# Fitting a minibinder to the mixed surface of YjbR

The binding site on YjbR, a protein from Bacillales, posed a familiar chemical problem: aromatic and aliphatic side chains lay among charged and polar ones. Covering nonpolar surface generally favors association, but burying a polar group strips away its water, a cost that a well-placed partner must repay. Here, variants of a 63-residue helical minibinder were compared at this site, each against the best design up to that point, called the current lead. All structures and outcomes below were predicted by computation, and none was measured.

Target sequence: MGHQQITSKEGLALVEKVRKLAMRLPEVAEQVDAFGHISFRVNDKPFVMMGEGREDGPTLSIKTLPTTQEYLLAQEHFYKTPYIGQHAWVSIVGENVTDWKAIESYLIEGYLRSAPKRLAKLVQAT

Starting binder sequence: NEEEEERIEIVKAILEILKYYGPNNLDPPIEMLDMMEDDDPNAGFIKELKKILKKRKKEIEAQ

A model of the two together, with the target as the first chain:
């Protein structure tokens, strides 16, 4: 449990960027969880989690598909989220987040895995 | 097998969380289980663990 509440200026700015993207999706709720992390949830299931480590600073964690996780772990900056990485969670240190269009696509993927069918259909616009 | 090994790792993580946050503070392990997903081969096991922990939480709150 190395990551705690986000308090830094850069961490709060990172949260604001993520919040703007996540809150575009229907029925997303933001809350502070029992670990002190900021979580974004749909159907009371988290798909994004944000905390701050003493050594690595603010960190973004996203629930992905297992295939997406495999792809991301082959990249330089993504790593398995501690404890839950076997459930397709990945993490990235905030200073290494550069491609926000890619981040948005991963947020949508995590949302679709957690959302009820009614909302998933709305977002997918088939 | 891989499914059984994952179940063991889930239980180990719960126990570590309880050690850190307190054995009667069941919110953190319940929230960790919420981070795990429904279409996993162990989804039924995870759902049952959440049910057990939520029942225990209610029992503690009723004391």
């Amino acid at each position: 449990m190395g990551h705690q509440q986000i308090t830094s200026k850069e961490g709060l700015a990172l949260v604001e960027k993520v919040r703007k993207l996540a809150m575009r999706l229907p029925e997303v709720a933001e809350q502070v969880d029992a670990f002190g992390h900021i979580s974004f949830r749909v159907n009371d299931k988290p798909f994004v989690m944000m905390g701050e480590g003493r050594e690595d600073g603010p960190t973004l964690s996203i629930k992905t598909l297992p295939t997406t996780q495999e792809y991301l772990l082959a990249q330089e900056h993504f790593y398995k989220t501690p404890y839950i990485g076997q459930h397709a969670w990945v993490s990235i240190v905030g200073e290494n987040v550069t491609d926000w269009k890619a981040i948005e696509s991963y947020l949508i993927e995590g949302y679709l895995r957690s959302a009820p069918k009614r909302l998933a259909k709305l977002v997918q616009a088939t | 097998n891989e499914e059984e090994e994952e179940r063991i790792e889930i239980v180990k993580a719960i126990l570590e969380i309880l050690k850190y946050y307190g054995p009667n503070n069941l919110d953190p392990p319940i929230e960790m289980l919420d981070m795990m997903e429904d279409d996993d081969p162990n989804a039924g096991f995870i759902k049952e663990l959440k049910k057990i922990l939520k029942k225990r939480k209610k029992e503690i709150e009723a004391q």

## 1. I46Y

With I46Y in place, binding was expected to stay level with the starting design, which remained the current lead. In binder helix 3, I46 had only grazed target H87, whereas tyrosine packed against it. Meanwhile, binder M35 lost its packing on target F35 and its backbone hydrogen bond to target W89, so gains and losses may have cancelled.

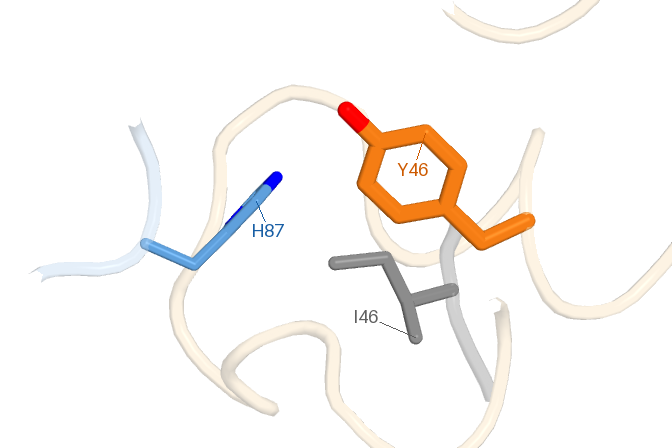
I46Y is shown beside target H87, with the old side chain in gray, the new one in orange and the target in blue. In every panel, a dashed line is a polar contact in that particular model; a bond that most other predictions lack is treated as absent in the text.

## 2. I10A

The I10A design was predicted to bind about as tightly as the current lead and was not kept. Isoleucine in helix 1 had made marginal contact with target H87, and alanine made no lasting contact at all. That light touch apparently contributed little.

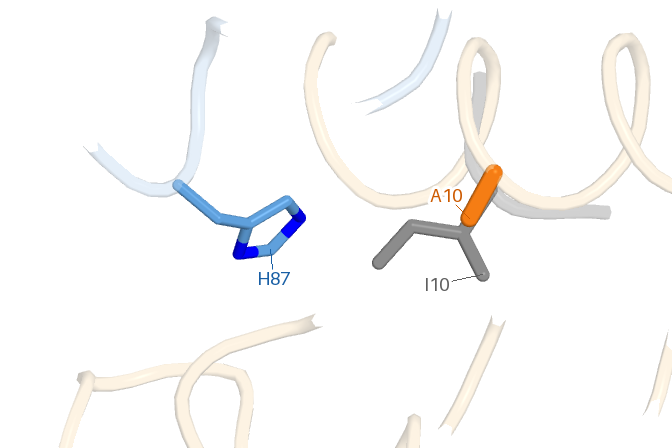
I10A is shown with target H87.

## 3. M35Y

M35Y was predicted to bind more avidly and became the current lead. Methionine in helix 2 had packed against target F35, M49, I84 and W89. Tyrosine gave up F35 but kept the other three, along with the backbone hydrogen bond to W89. It also packed against target D33 and P46 and formed hydrogen bonds with D33 and S39.

Tyrosine plausibly suited both halves of this pocket, its ring covering the nonpolar side chains while its hydroxyl reached polar groups that methionine had left unengaged.

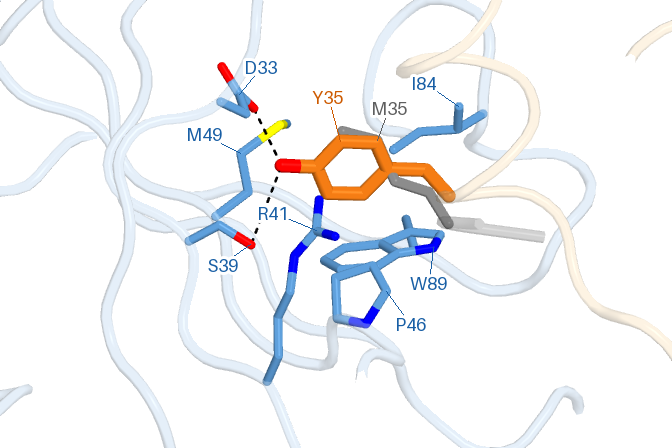
M35Y is shown among target D33, S39, R41, P46, M49, I84 and W89.

## 4. P28V

The model returned unaltered binding for P28V, so the current lead retained proline. Either residue at this helix 2 position rested against target A34 and F35, suggesting that both compact nonpolar side chains served. Binder Y20 and Y21 stopped packing on target M1, while Y21 gained a hydrogen bond to its backbone.

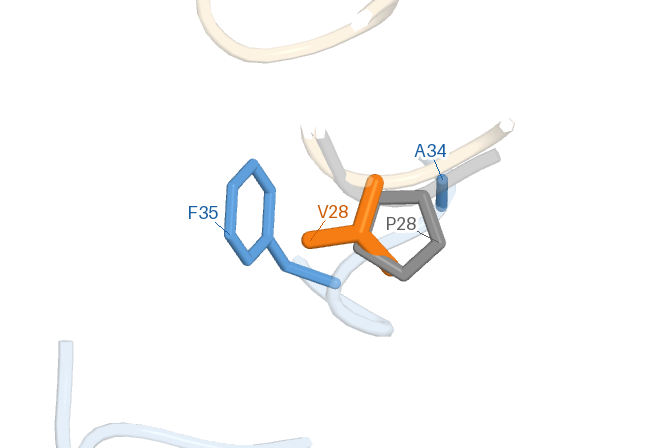
P28V is shown against target A34 and F35.

## 5. D27S

Computed against the current lead, D27S was flat for binding and was set aside. Both aspartate and serine in helix 2 merely brushed target A34. A salt bridge appeared between binder D38 and target K63, but brought no evident benefit.

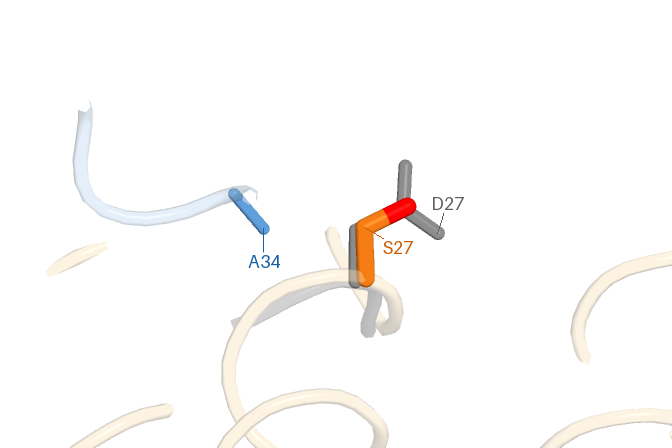
D27S is shown near target A34.

## 6. E31Y

E31Y pushed predicted binding downward and was dropped. In helix 2, E31 sat close to the like charge of target D33, but it also formed a salt bridge with target R41 and a hydrogen bond to the backbone of target A34. Tyrosine kept the local packing and hydrogen-bonded to target Q31, yet lost both original polar links. Binder helix 1 also lost packing on target M1 and Y83. These losses probably outweighed any relief from charge repulsion.

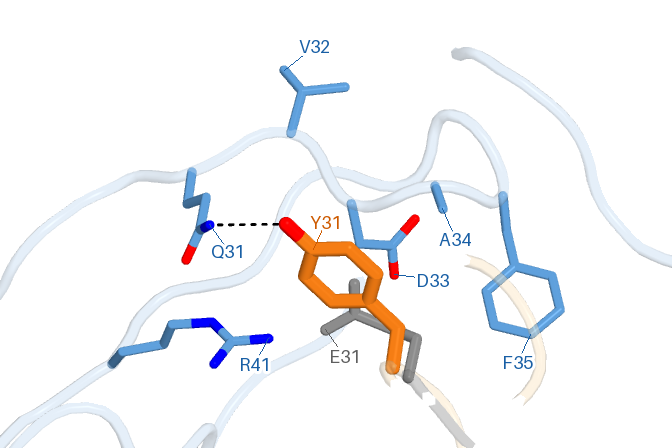
E31Y is shown with target Q31, V32, D33, A34, F35 and R41.

## 7. E31I

Once E31I was introduced, binding was expected to decrease, and the current lead stood. Isoleucine still packed against target D33, A34 and F35, but its side chain could form neither the salt bridge nor the hydrogen bond. Among other shifts, binder Y35 lost its hydrogen bond to target S39. Two quite different uncharged replacements now suggested that packing alone was insufficient here.

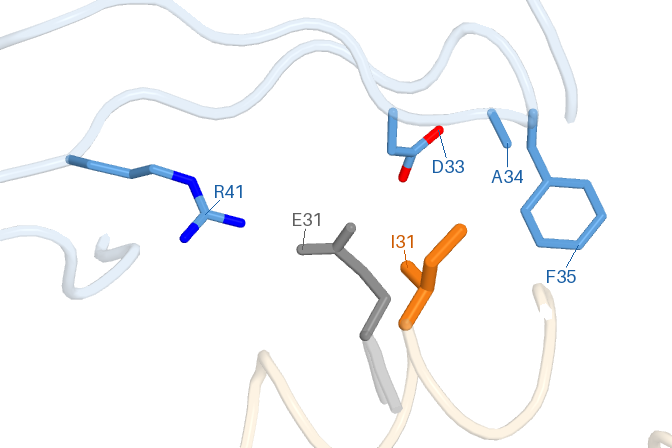
E31I is shown with target D33, A34, F35 and R41.

## 8. A13I/E31D

The A13I/E31D design was predicted to bind far more tightly, and both mutations entered the current lead. In helix 1, isoleucine offered target Y83 a larger nonpolar surface than alanine had. In helix 2, the shorter aspartate gave up packing on target A34 and F35, but preserved the R41 salt bridge and the A34 backbone hydrogen bond, still close to target D33.

Elsewhere, binder D34 gained packing on target P46, binder D38 paired with target R113, and binder E16 stopped packing on target Y83. Fuller coverage of Y83 and a better-placed acid were both plausible explanations, but neither mutation was tested alone.

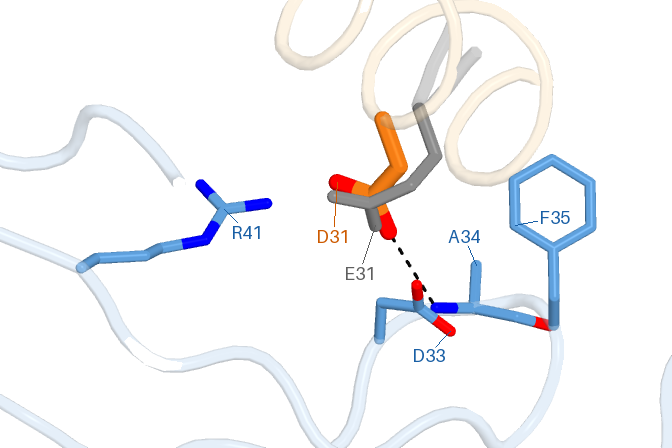
The E31D mutation of this pair is shown with target D33, A34, F35 and R41.

## 9. Y20V

Y20V was predicted to bind about as well as the current lead and was not carried forward. Tyrosine in helix 1 had leaned on target M1, whereas valine had no persistent partner. This contact with the very end of the target chain seemed dispensable.

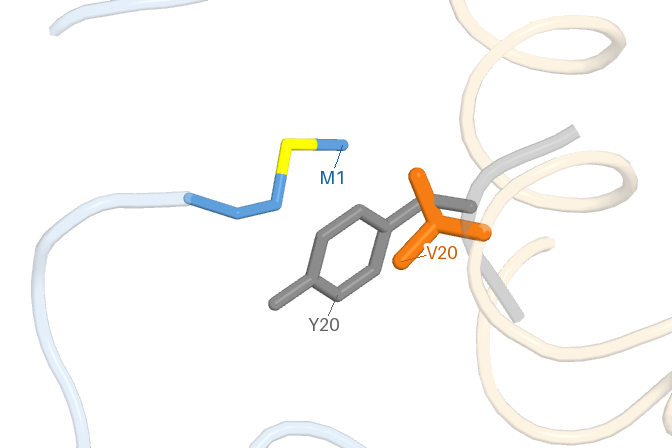
Y20V is shown beside target M1.

## 10. Y35I/I46V

For Y35I/I46V, the model indicated greatly impaired binding, and the pair was discarded. Binder I35 kept the contacts with target M49, I84 and W89, but lost packing on D33 and P46 and both hydroxyl hydrogen bonds. Binder V46 lost the faint contact with target H87. Because position 46 was peripheral and had tolerated tyrosine, Y35I was the likelier cause, although this design did not separate the two.

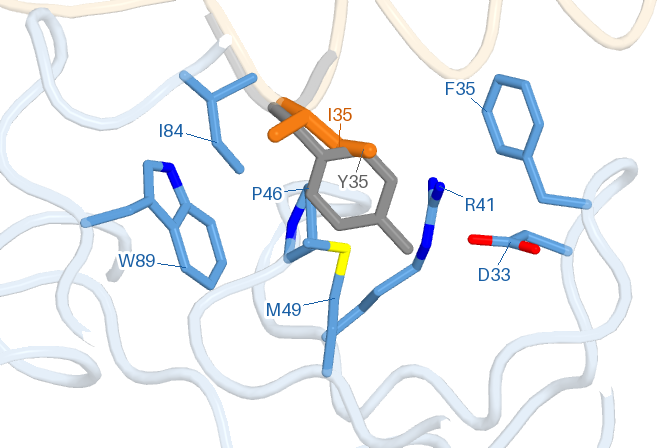
The Y35I mutation is shown among target D33, F35, R41, P46, M49, I84 and W89.

## 11. Y35Q

The computed effect of Y35Q on binding was negative, leaving the current lead unchanged. Glutamine packed against target M49 and I84 and kept the backbone hydrogen bond, but lost packing on target D33, P46 and W89. Although polar, it did not reproduce the hydrogen bonds to D33 and S39, perhaps because it lacked the ring's reach and rigidity. Binder D31 also lost its salt bridge to target R41.

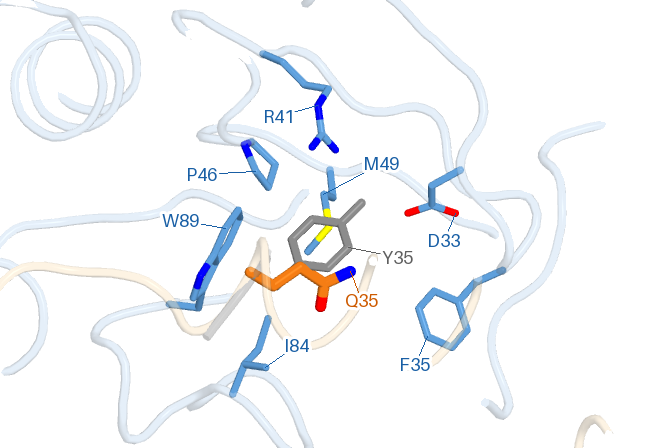
Y35Q is shown among target D33, F35, R41, P46, M49, I84 and W89.

## 12. I13R/Y35F

I13R/Y35F drove predicted binding sharply downward, and neither mutation was kept. Arginine still lay against target Y83, but placed a charge where a nonpolar side chain had been. Phenylalanine retained most of tyrosine's packing while losing the contacts with target D33 and S39. The salt bridge from binder D31 to target R41 disappeared, as did the packing of binder M32 on target Y83 and the backbone hydrogen bond from binder E37 to target K63. Either mutation could have contributed.

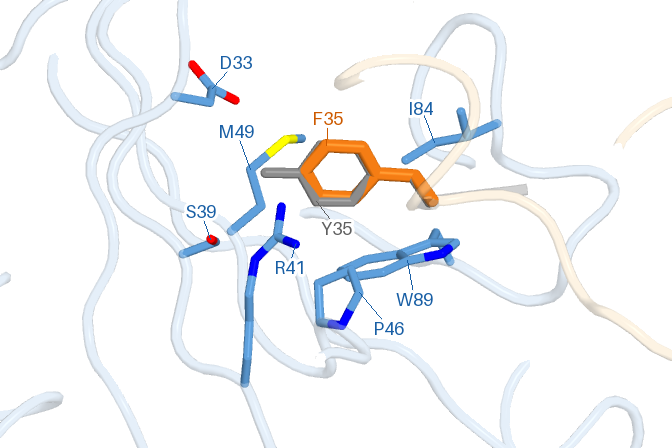
The Y35F mutation of this pair is shown with target D33, S39, R41, P46, M49, I84 and W89.

## 13. E16W/Y35M

With E16W/Y35M, binding was expected to fall below that of the current lead, which was retained. In helix 1, E16 had scarcely reached target M1 and Y83, whereas tryptophan packed on M1. Methionine at binder position 35 recovered its contact with target F35 but lost those with D33, S39 and P46. Binder I13 and M32 both stopped packing on target Y83, and the bridge from binder D31 to target R41 broke. The result fitted the earlier preference for tyrosine, though tryptophan's own effect remained unresolved.

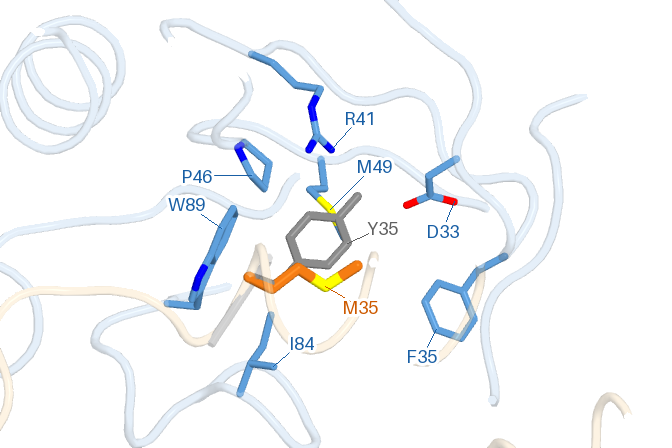
The Y35M mutation is shown among target D33, F35, R41, P46, M49, I84 and W89.

## 14. P29A/G44S

The modelled P29A/G44S complex was about as tight as that of the current lead, and the mutations were not adopted. Neither position 29 in helix 2 nor position 44 in helix 3 made sustained contact with the target before or after, consistent with the neutral result.

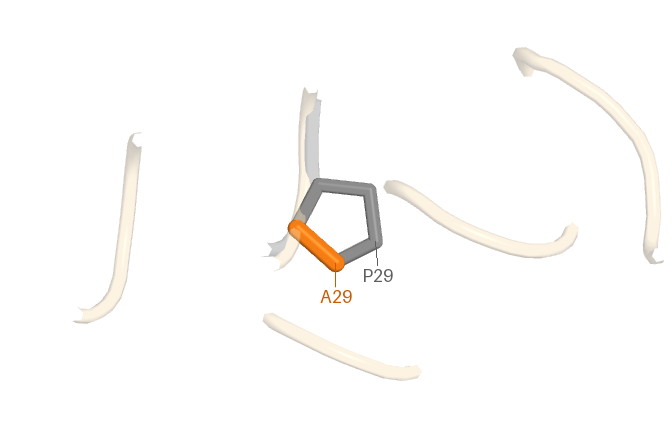
The P29A mutation is shown with no target residue close enough to be drawn.

## 15. M32V

M32V was predicted to bind less avidly than the current lead and was rejected. Methionine in helix 2 had spanned target F35 and Y83, but the shorter valine reached only F35. Three polar links also vanished: binder D31 to target R41, binder Y35 to target S39, and binder D38 to target R113. A long, flexible side chain may have helped seat the helix, and valine's lower helix propensity could have added to the cost.

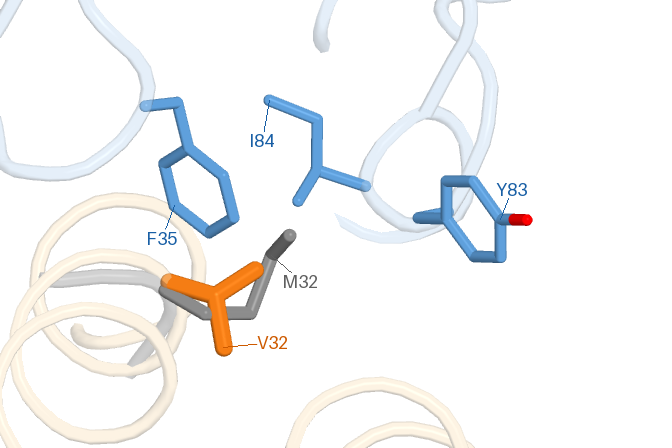
M32V is shown with target F35, Y83 and I84.

## 16. Y35F

The model indicated impaired binding for Y35F alone, so tyrosine stayed. This mutation removed only the hydroxyl. The ring still packed against target P46, M49, I84 and W89, but the contacts with D33 and S39 were gone, along with the bridge from binder D31 to target R41. The hydroxyl therefore appeared valuable in itself. The larger decline for I13R/Y35F suggested that I13R had imposed a further penalty there.

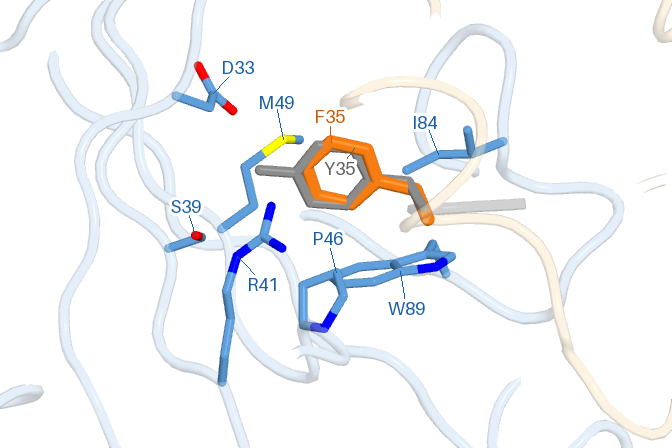
Y35F is shown among target D33, S39, R41, P46, M49, I84 and W89.

## 17. Y35H

Computed against the current lead, Y35H was negative for binding and was not kept. Histidine preserved packing on target P46, M49, I84 and W89, but hydrogen-bonded to neither D33 nor S39. Binder D38 also lost its bridge to target R113. Being both aromatic and polar was apparently not enough, probably because the smaller ring could not place a polar atom as far out as tyrosine did.

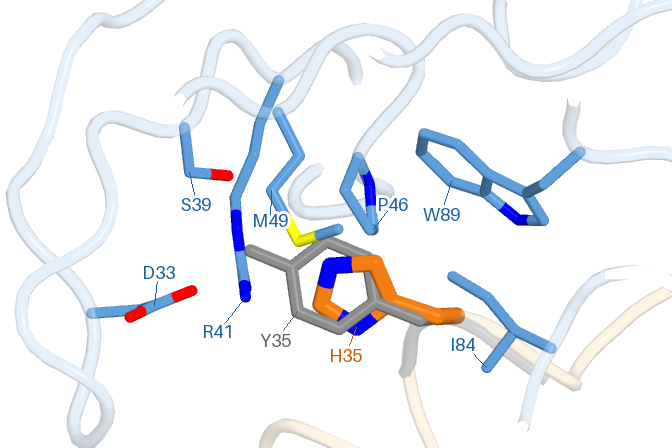
Y35H is shown among target D33, S39, R41, P46, M49, I84 and W89.

## 18. E9R

E9R pushed predicted binding upward and joined the current lead. Glutamate in helix 1 had hardly touched target Q86. Arginine packed against that residue and hydrogen-bonded to the backbone of target Y83, plausibly because it was longer and could donate a hydrogen bond to a carbonyl, which a carboxylate cannot. Binder D31 also gained packing on target F35, and binder D38 formed a salt bridge with target K63.

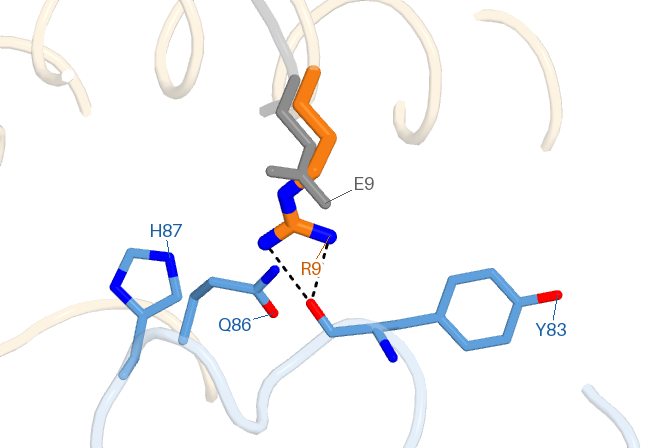
E9R is shown with target Y83, Q86 and H87.

## What the predictions favored

The best design overall carried E9R/A13I/E31D/M35Y. It was predicted to bind far better than the start, and its interface was modelled with confidence.

Final binder sequence: NEEEEERIRIVKIILEILKYYGPNNLDPPIDMLDYMEDDDPNAGFIKELKKILKKRKKEIEAQ

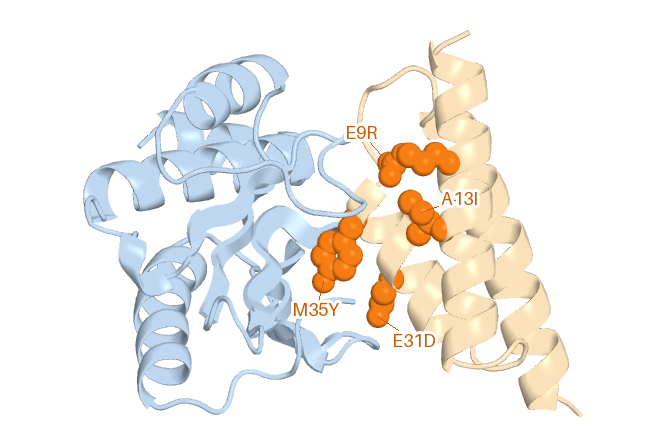
The final complex is shown with the target in pale blue, the binder in pale orange and the side chains that differ from the start as orange spheres.

The predictions favored an interface centered on binder helix 2. Position 35 called for tyrosine, whose ring covered target P46, M49, I84 and W89 while its hydroxyl engaged D33 and S39. Binder position 31 favored an acid that reached target R41 and the A34 backbone, despite a like charge nearby. At binder position 32, methionine supplied the length to touch both target F35 and Y83.

Binder helix 1 fared best with arginine at position 9 and isoleucine at position 13, although the benefit of isoleucine was seen only together with E31D. Binder D34 and D38 added salt bridges to the target's basic residues, and binder E6 and D40 hydrogen-bonded to target H87, but these four were never varied. Binder positions 10, 20, 27, 28, 29, 44 and 46 each tolerated a substitution without predicted gain.

The changes to avoid were replacing binder Y35, even with a close aromatic relative, exchanging the acid at position 31 for an uncharged bulky residue, shortening M32 and, probably, placing arginine at position 13. In these models, YjbR favored side chains that covered its nonpolar surface while keeping the neighboring polar groups paired.